# Reading an antibody interface on an Fe-S cluster protector protein

This site on the Fe-S cluster protector protein from a Chloroflexota bacterium posed a mixed chemical problem. Loops rich in proline and alanine offered backbone groups and small nonpolar surfaces, while nearby helices presented both positive and negative charges. All structures and binding outcomes here came from computation, and nothing was measured.

Target sequence: MTETHDVACSRCGRTAAGIAEPPVAGDVGQLVYDHVCRECWSEWFEQSVNVINHHGLNPALREHRLQLYEIMKEFLNIPGRTPSQ

Starting antibody Fv: VH: EVQLVESGGGLVQPGGSLRLSCVASGLSLSTYPASWVRQAPGKGLEWVSAIFVSGRRIYYSDSVKGRFTISRDSSMNTLYLQMDSLRVEDTAVYFCARDDDESYEEFPIPLVTFFYWGQGTLVTVSS VL: QSVVTQPPSVSAAPGQKVTISCSGGSFSDGSVDVSWYQQLPGTAPKLLIYDNKKRASGIPDRFSGSKSGTSATLDITGLQTGDEADYYCGTSDLSRNRHVFGGGTKLTVL

This is the structural model for those sequences.
């Protein structure tokens, strides 16, 4: 059984199928689940290897994962945290 | 108020089975990694198992692999540990614990930190 | 068996400082982070330090963590009798896809 949902994709602008499960725990993963289509997620995933190598990131380290997620949100055009009022 | 409450412990003979439950209130057990950690009487902490957000990423310590099964029911906000083929060395207090880290689900290593803990349930395996 | 080593016990007088070491495992080359837990007698563990040096919510700054070379340390200053507890470090073991704790250190405040 597939559990699918459509998203208005933040990156490509199309209404398309979202990813089956959040790819990151917590709020960051929920943002991707709610806003990113499968195709754009796949593009990010492929590019993430280059991002990790270029920035010298180690995904086993939490601070490096936070940096990776900021780059991911920019790539996918996901809204960041609510800006300060 | 955040609470993790374990239950299902008790006295069982070697070779027997028990199922432990951990019910959460004030936090979700399905949106962050969740673990079982045990402590034999007078001994240190031992990580037992973890389940990650996707449920496809499940890890066991070598000491329990093949005998214990971790699972989760999101609708009941409950974490389970099915313990089969119990041995005397499985005697311990079993704690439910939950992470608060935004783990990357495509990373293959169980990166966990135990931000929330229950009070534990005692399992005694004795003939 | 644990690949992560802690001294079995440390002690000091109230008001003094102790250092608890944690050595071995995958964190020795900087590839993973270390966490620290306090377990007061008869209670569940509580997180003190994560990401090597970050204090968990509500933890006073007299508890501090660091990692250097092949070891991690937990420093406790201004010791209080309420700090008597067992202390554990925890880390991921990249070679065996598991989480491991150190053997624990019993702190006595004399």
């Amino acid at each position: 059984m597939t559990e699918t949902h459509d998203v208005a994709c933040s990156r490509c602008g199309r209404t398309a199928a979202g990813i089956a499960e959040p790819p990151v725990a917590g709020d960051v993963g929920q943002l991707v689940y709610d806003h990113v289509c499968r195709e754009c997620w796949s593009e990010w995933f492929e590019q993430s290897v280059n991002v990790i190598n270029h920035h010298g990131l180690n995904p086993a380290l939490r601070e490096h994962r936070l940096q990776l997620y900021e780059i991911m949100k920019e790539f996918l055009n996901i809204p960041g945290r609510t800006p300060s009022q | 108020e955040v609470q993790l409450v374990e239950s299902g412990g008790g006295l069982v003979q070697p070779g027997g089975s028990l199922r432990l439950s951990c019910v959460a209130s004030g936090l979700s057990l399905s949106t962050y990694p969740a673990s079982w950690v045990r402590q034999a009487p007078g001994k240190g902490l031992e990580w037992v198992s973890a389940i990650f957000v996707s449920g496809r990423r499940i890890y066991y310590s070598d000491s329990v692999k093949g005998r214990f099964t971790i699972s989760r029911d999101s609708s009941m906000n409950t974490l389970y540990l099915q313990m089969d083929s119990l041995r005397v060395e499985d005697t311990a207090v079993y704690f439910c614990a939950r992470d608060d880290d935004e783990s990357y689900e495509e990373f293959p290593i169980p990166l966990v930190t135990f931000f929330y803990w229950g009070q534990g349930t005692l399992v005694t395996v004795s003939s | 068996q644990s690949v992560v080593t802690q001294p079995p016990s440390v002690s000091a007088a109230p008001g003094q400082k102790v250092t608890i070491s944690c050595s071995g495992g995958s964190f020795s080359d900087g590839s993973v982070d270390v966490s620290w837990y306090q377990q007061l007698p008869g209670t569940a563990p509580k997180l003190l330090i994560y990401d090597n040096k970050k204090r968990a919510s509500g933890i006073p700054d007299r508890f501090s963590g660091s990692k250097s070379g092949t070891s991690a340390t937990l420093d406790i200053t201004g010791l209080q009798t309420g700090d008597e507890a067992d202390y554990y470090c925890g880390t991921s073991d990249l070679s065996r896809n598991r989480h491991v704790f150190g053997g624990g250190t019993k702190l006595t405040v004399l």

Numbering runs sequentially along each chain. Each candidate was built on and compared with the baseline, the best design up to that point.

## The heavy-chain loops

Heavy-chain D101E lengthened an aspartate that formed salt bridges with target Arg62 and Arg65. The candidate was predicted to bind worse, and no reliable pose emerged. Since the charge was unchanged, the carboxylate's reach probably mattered.

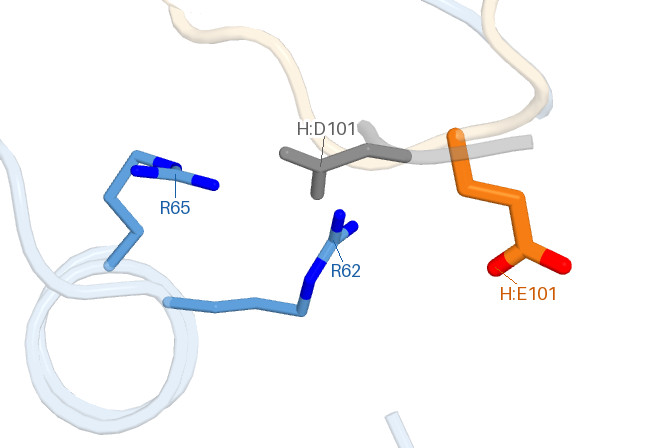
Heavy-chain D101E with target Arg62 and Arg65; close-ups show the old side chain in gray, the new in orange and target residues in blue. Throughout, dashed lines are the polar contacts of just the one model drawn; the text follows the consensus of the predictions, so the two can differ.

Heavy-chain F107I replaced a ring resting on target Pro59. The predicted effect was neutral, and the baseline stayed. Isoleucine also touched Pro59, suggesting that this contact needed nonpolar surface more than aromaticity.

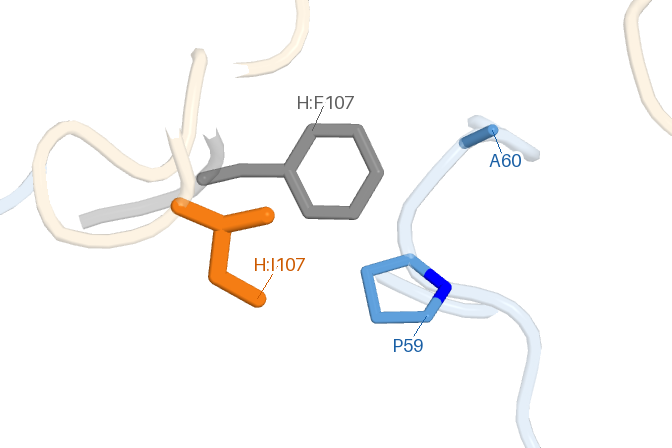
Heavy-chain F107I beside target Pro59 and Ala60.

Heavy-chain E102S shortened a glutamate that lay against target Ala25 and Val28 and hydrogen-bonded through its backbone to Tyr69. The result was inferior by the score. Serine held no consistent contact, probably being too short to span the gap.

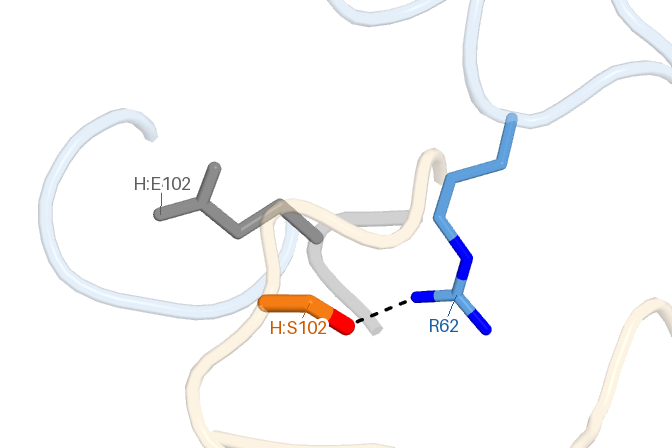
Heavy-chain E102S near target Arg62, with the old binder laid onto the new pose.

Next came heavy-chain T31F+V53L+Y104L. Thr31 shared a backbone hydrogen bond with target Gly26, Val53 touched Ala25, and Tyr104 contacted Val24 and Tyr69, bonding to the latter through its backbone. This candidate was expected to be a weaker binder. Phe31 kept its bond and Leu53 added target Val24, while Leu104 lay against Arg65 and Tyr69 without the hydrogen bond. No single substitution could be blamed.

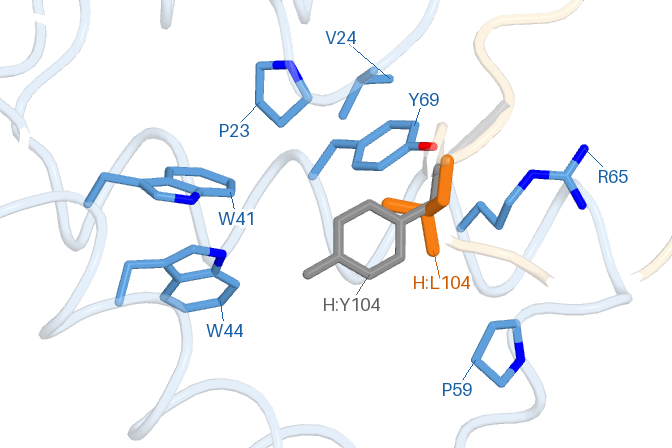
Heavy-chain Y104L among target Val24, Arg65 and Tyr69.

Heavy-chain S103R changed a serine whose backbone bonded to that of target Ala25. It was predicted to bind better and became the baseline. Arg103 kept the bond, and heavy-chain Glu102 gained hydrogen bonds to the backbone of target Asp27 and Val28. The arginine may have settled its acidic loop into a better position, despite lying near the like-charged target Arg65.

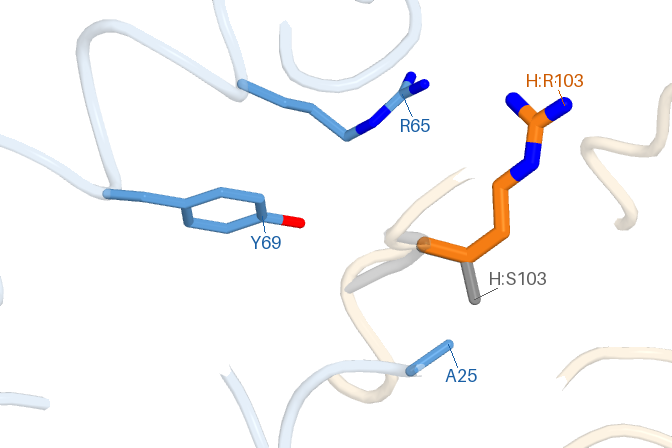
Heavy-chain S103R with target Ala25, Arg65 and Tyr69.

## Contacts across both chains

Heavy-chain V53L+L111I came with light-chain Y50F. The original residues touched target Ala25, Ala60 and, faintly, Arg62, respectively. The predicted effect was negative. Leu53 and Ile111 kept their partners, Phe50 leaned on Arg62, and heavy-chain Glu102 gained a backbone bond to target Arg65, so the contacts did not explain the decline.

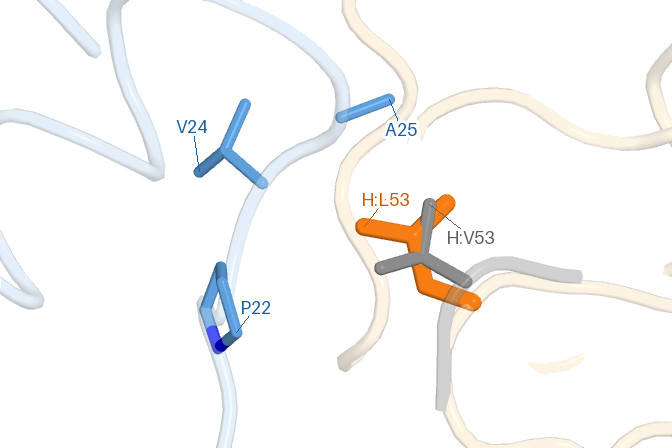
Heavy-chain V53L beside target Pro22, Val24 and Ala25.

Heavy-chain T31N+Y32S+Y104F altered the threonine bonded to target Gly26, a tyrosine covering Ala25 and Gly26, and another that now met Leu68 and Tyr69. The candidate was predicted to bind far worse and had no trustworthy pose. Losing the Tyr32 ring or the Tyr104 hydroxyl might have contributed, but neither was tested alone.

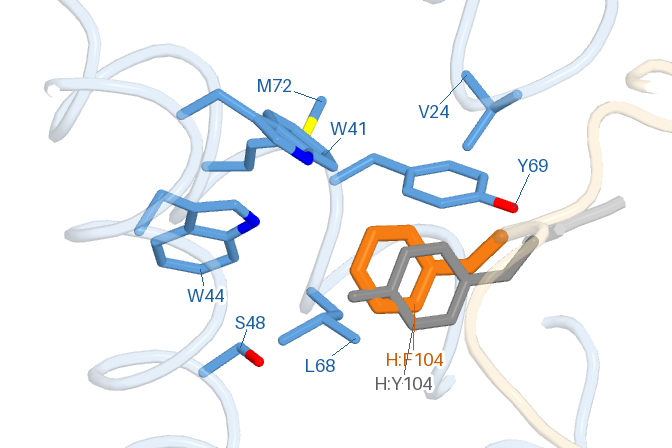
Heavy-chain Y104F among target Trp44, Leu68 and Tyr69.

Heavy-chain Y104L returned, this time with light-chain D33E+L94I. Tyr104 contacted target Leu68 and Tyr69, Asp33 bonded to the Arg62 backbone, and Leu94 had no stable partner. This combination was superior by the score, and all three substitutions entered the baseline.

Leu104 again lay against target Arg65 and Tyr69. Glu33 kept the hydrogen bond and added packing against Leu61 and Arg62, while Ile94 still made no stable contact and heavy-chain Glu106 left target Phe45. The glutamate's extra reach plausibly helped, though the credit could not be divided.

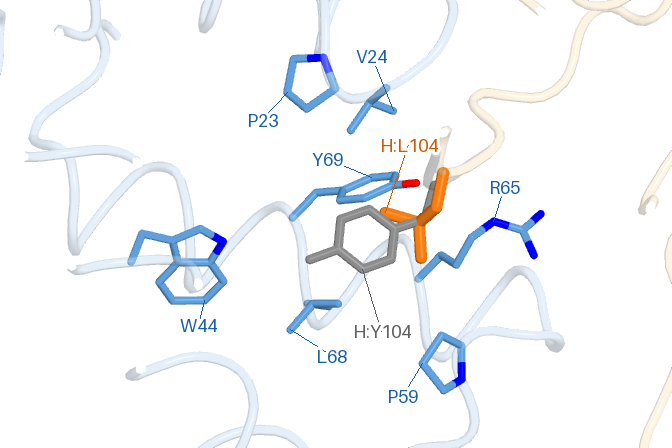
Heavy-chain Y104L with target Arg65, Leu68 and Tyr69.

## Around the target's two arginines

Heavy-chain R103G removed the side chain near target Arg65, at the position bonded to the Ala25 backbone. It was expected to be a much weaker binder, and its pose was uncertain. Glycine could in principle make the same bond, but may have left the loop too flexible.

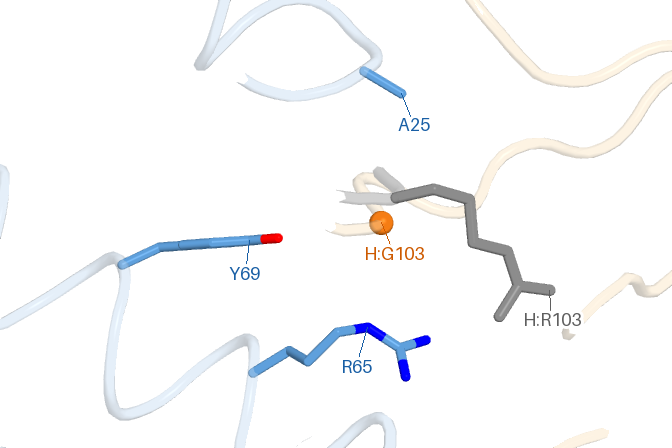
Heavy-chain R103G with target Ala25, Arg65 and Tyr69.

Light-chain Y50M replaced a framework tyrosine that by now rested against target Arg62. Predicted binding was essentially unchanged, and tyrosine stayed. Methionine only grazed Arg62, so this packing seemed to contribute little.

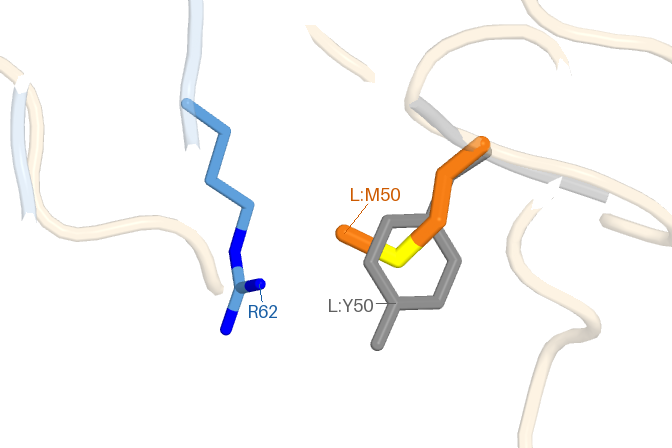
Light-chain Y50M beside target Arg62.

Heavy-chain R103W put a bulky ring in place of the arginine near target Ala25 and Arg65. The predicted effect was strongly negative. Trp103 kept the backbone bond and pressed against Arg65, but heavy-chain Leu104 shifted from that residue to target Pro59. Heavy-chain Tyr32 lost target Ala25, and light-chain Glu33 lost its packing against Arg62. The ring apparently gained its contact by disturbing others.

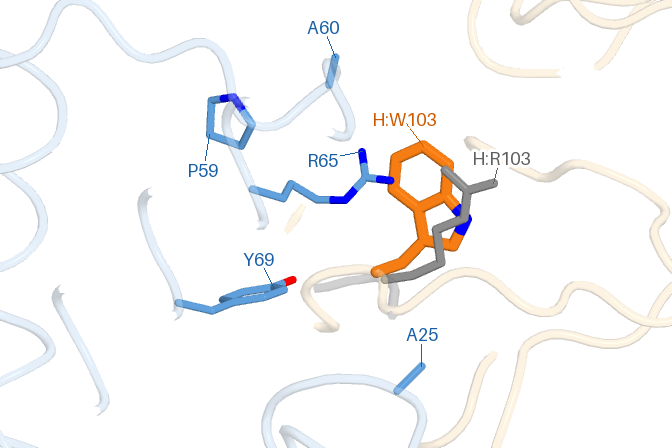
Heavy-chain R103W with target Ala25, Pro59 and Arg65.

Heavy-chain R56N+R103L was combined with light-chain D51R. Arg56 formed a salt bridge with target Glu21, Arg103 bonded to Ala25, and Asp51 sat against Arg62, near Glu63. The candidate was far inferior by the score, with no dependable pose. Removing a salt bridge and placing a positive charge beside Arg62 were plausible causes, inseparable from the loss of Arg103.

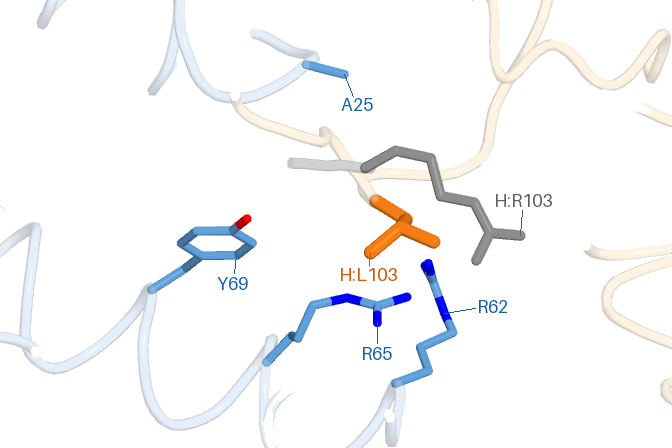
Heavy-chain R103L with target Ala25, Arg62 and Arg65.

## The target's two loops

Heavy-chain V53I added one carbon to the valine touching target Ala25. This candidate was expected to be a stronger binder and became the baseline. Ile53 covered Pro22, Val24 and Ala25, probably burying more nonpolar surface. Leucine had not reached Pro22, hinting that branching mattered, although it had only appeared alongside other substitutions.

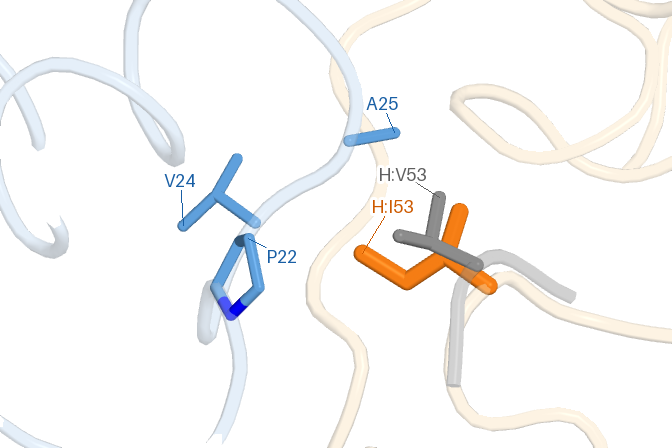
Heavy-chain V53I against target Pro22, Val24 and Ala25.

Heavy-chain L104F+E105L came with light-chain S31K. Leu104 touched target Arg65 and Tyr69, Glu105 lay against Pro23 with a bond between their backbones, and Ser31 bonded through its backbone to Asn58. Binding was predicted to be much worse. With no credible pose, the cause remained open, though both candidates containing Phe104 had now fared badly.

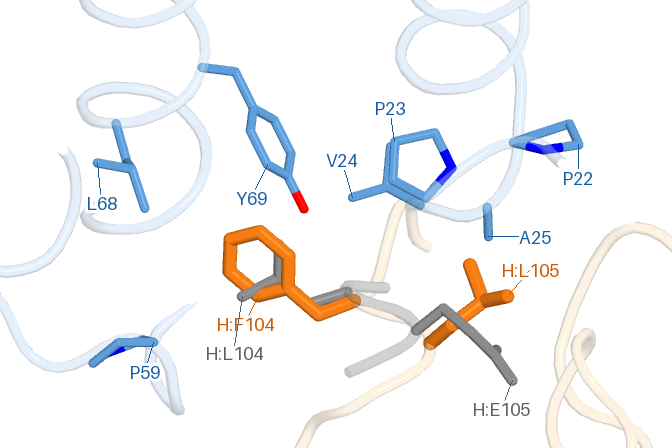
Heavy-chain L104F+E105L with target Pro23, Leu68 and Tyr69.

Light-chain E33L replaced the glutamate that touched target Leu61 and Arg62 and bonded to the Arg62 backbone. The predicted effect was negative. Leucine kept only Leu61, while heavy-chain Asp101 and Leu104 lost packing against target Arg62 and Arg65, respectively. New hydrogen bonds elsewhere apparently could not make up for the missing carboxylate.

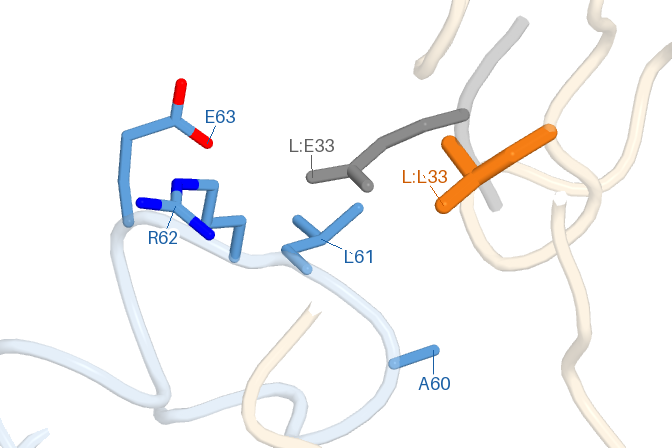
Light-chain E33L beside target Leu61 and Arg62.

Heavy-chain T31V was joined by light-chain V32M+E33Q. Thr31 bonded to target Gly26, Val32 brushed Ala60 and Leu61, and Glu33 held Leu61 and Arg62. This design was expected to be a far weaker binder. Val31 kept the backbone bond, Met32 had no lasting contact, and Gln33 retained only Leu61. Like leucine, glutamine lost Arg62, suggesting a need for negative charge, although the other substitutions may have shared the blame.

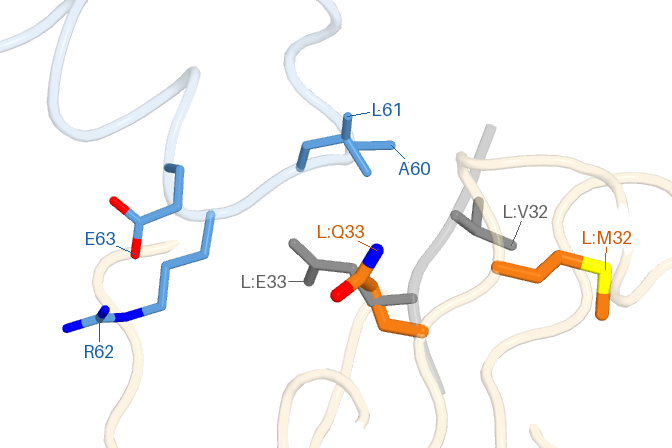
Light-chain V32M+E33Q with target Ala60, Leu61 and Arg62.

Heavy-chain P33M replaced a proline that only skimmed target Ala25. It was inferior by the score. Methionine found no steady partner, and the proline's rigidity may have helped shape its loop.

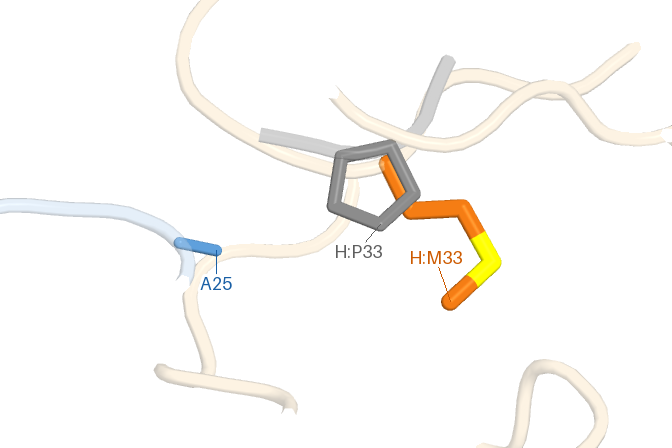
Heavy-chain P33M near target Ala25.

## The whole interface

The best design carried heavy-chain V53I+S103R+Y104L and light-chain D33E+L94I. It was predicted to bind far better than the starting antibody, with a confidently modelled interface.

Final sequence: VH: EVQLVESGGGLVQPGGSLRLSCVASGLSLSTYPASWVRQAPGKGLEWVSAIFISGRRIYYSDSVKGRFTISRDSSMNTLYLQMDSLRVEDTAVYFCARDDDERLEEFPIPLVTFFYWGQGTLVTVSS VL: QSVVTQPPSVSAAPGQKVTISCSGGSFSDGSVEVSWYQQLPGTAPKLLIYDNKKRASGIPDRFSGSKSGTSATLDITGLQTGDEADYYCGTSDISRNRHVFGGGTKLTVL

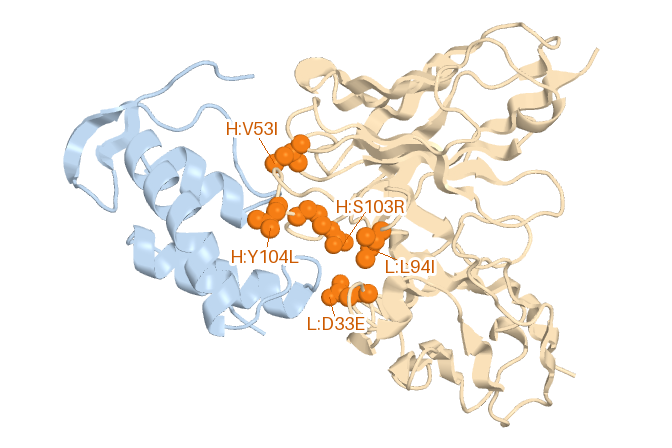
The final complex, with the target in pale blue, the binder in pale orange and side chains that differ from the start as orange spheres.

The predictions favored acidic side chains of suitable length around the target's arginines: a short heavy-chain Asp101 between Arg62 and Arg65, and light-chain Glu33 at the Arg62 backbone. Along the target loop from Glu21 to Gly26, they favored backbone bonds from heavy-chain positions 31, 103 and 105, with arginine at 103, isoleucine at 53 for nonpolar cover, and the long Glu102 reaching Asp27 and Val28.

The best model also kept heavy-chain Arg56 paired with target Glu21, light-chain Lys54 with Glu63, and heavy-chain Leu104 against Arg65 and Tyr69, though their separate contributions were untested. Heavy-chain 107 tolerated another nonpolar residue, as did light-chain 50.

The predictions argued against lengthening heavy-chain Asp101, shortening Glu102, swapping Pro33 for methionine, or placing glycine or tryptophan at 103. They also disfavored neutralizing light-chain Glu33 and, on evidence from combinations only, leucine at heavy-chain 53 and phenylalanine at 104.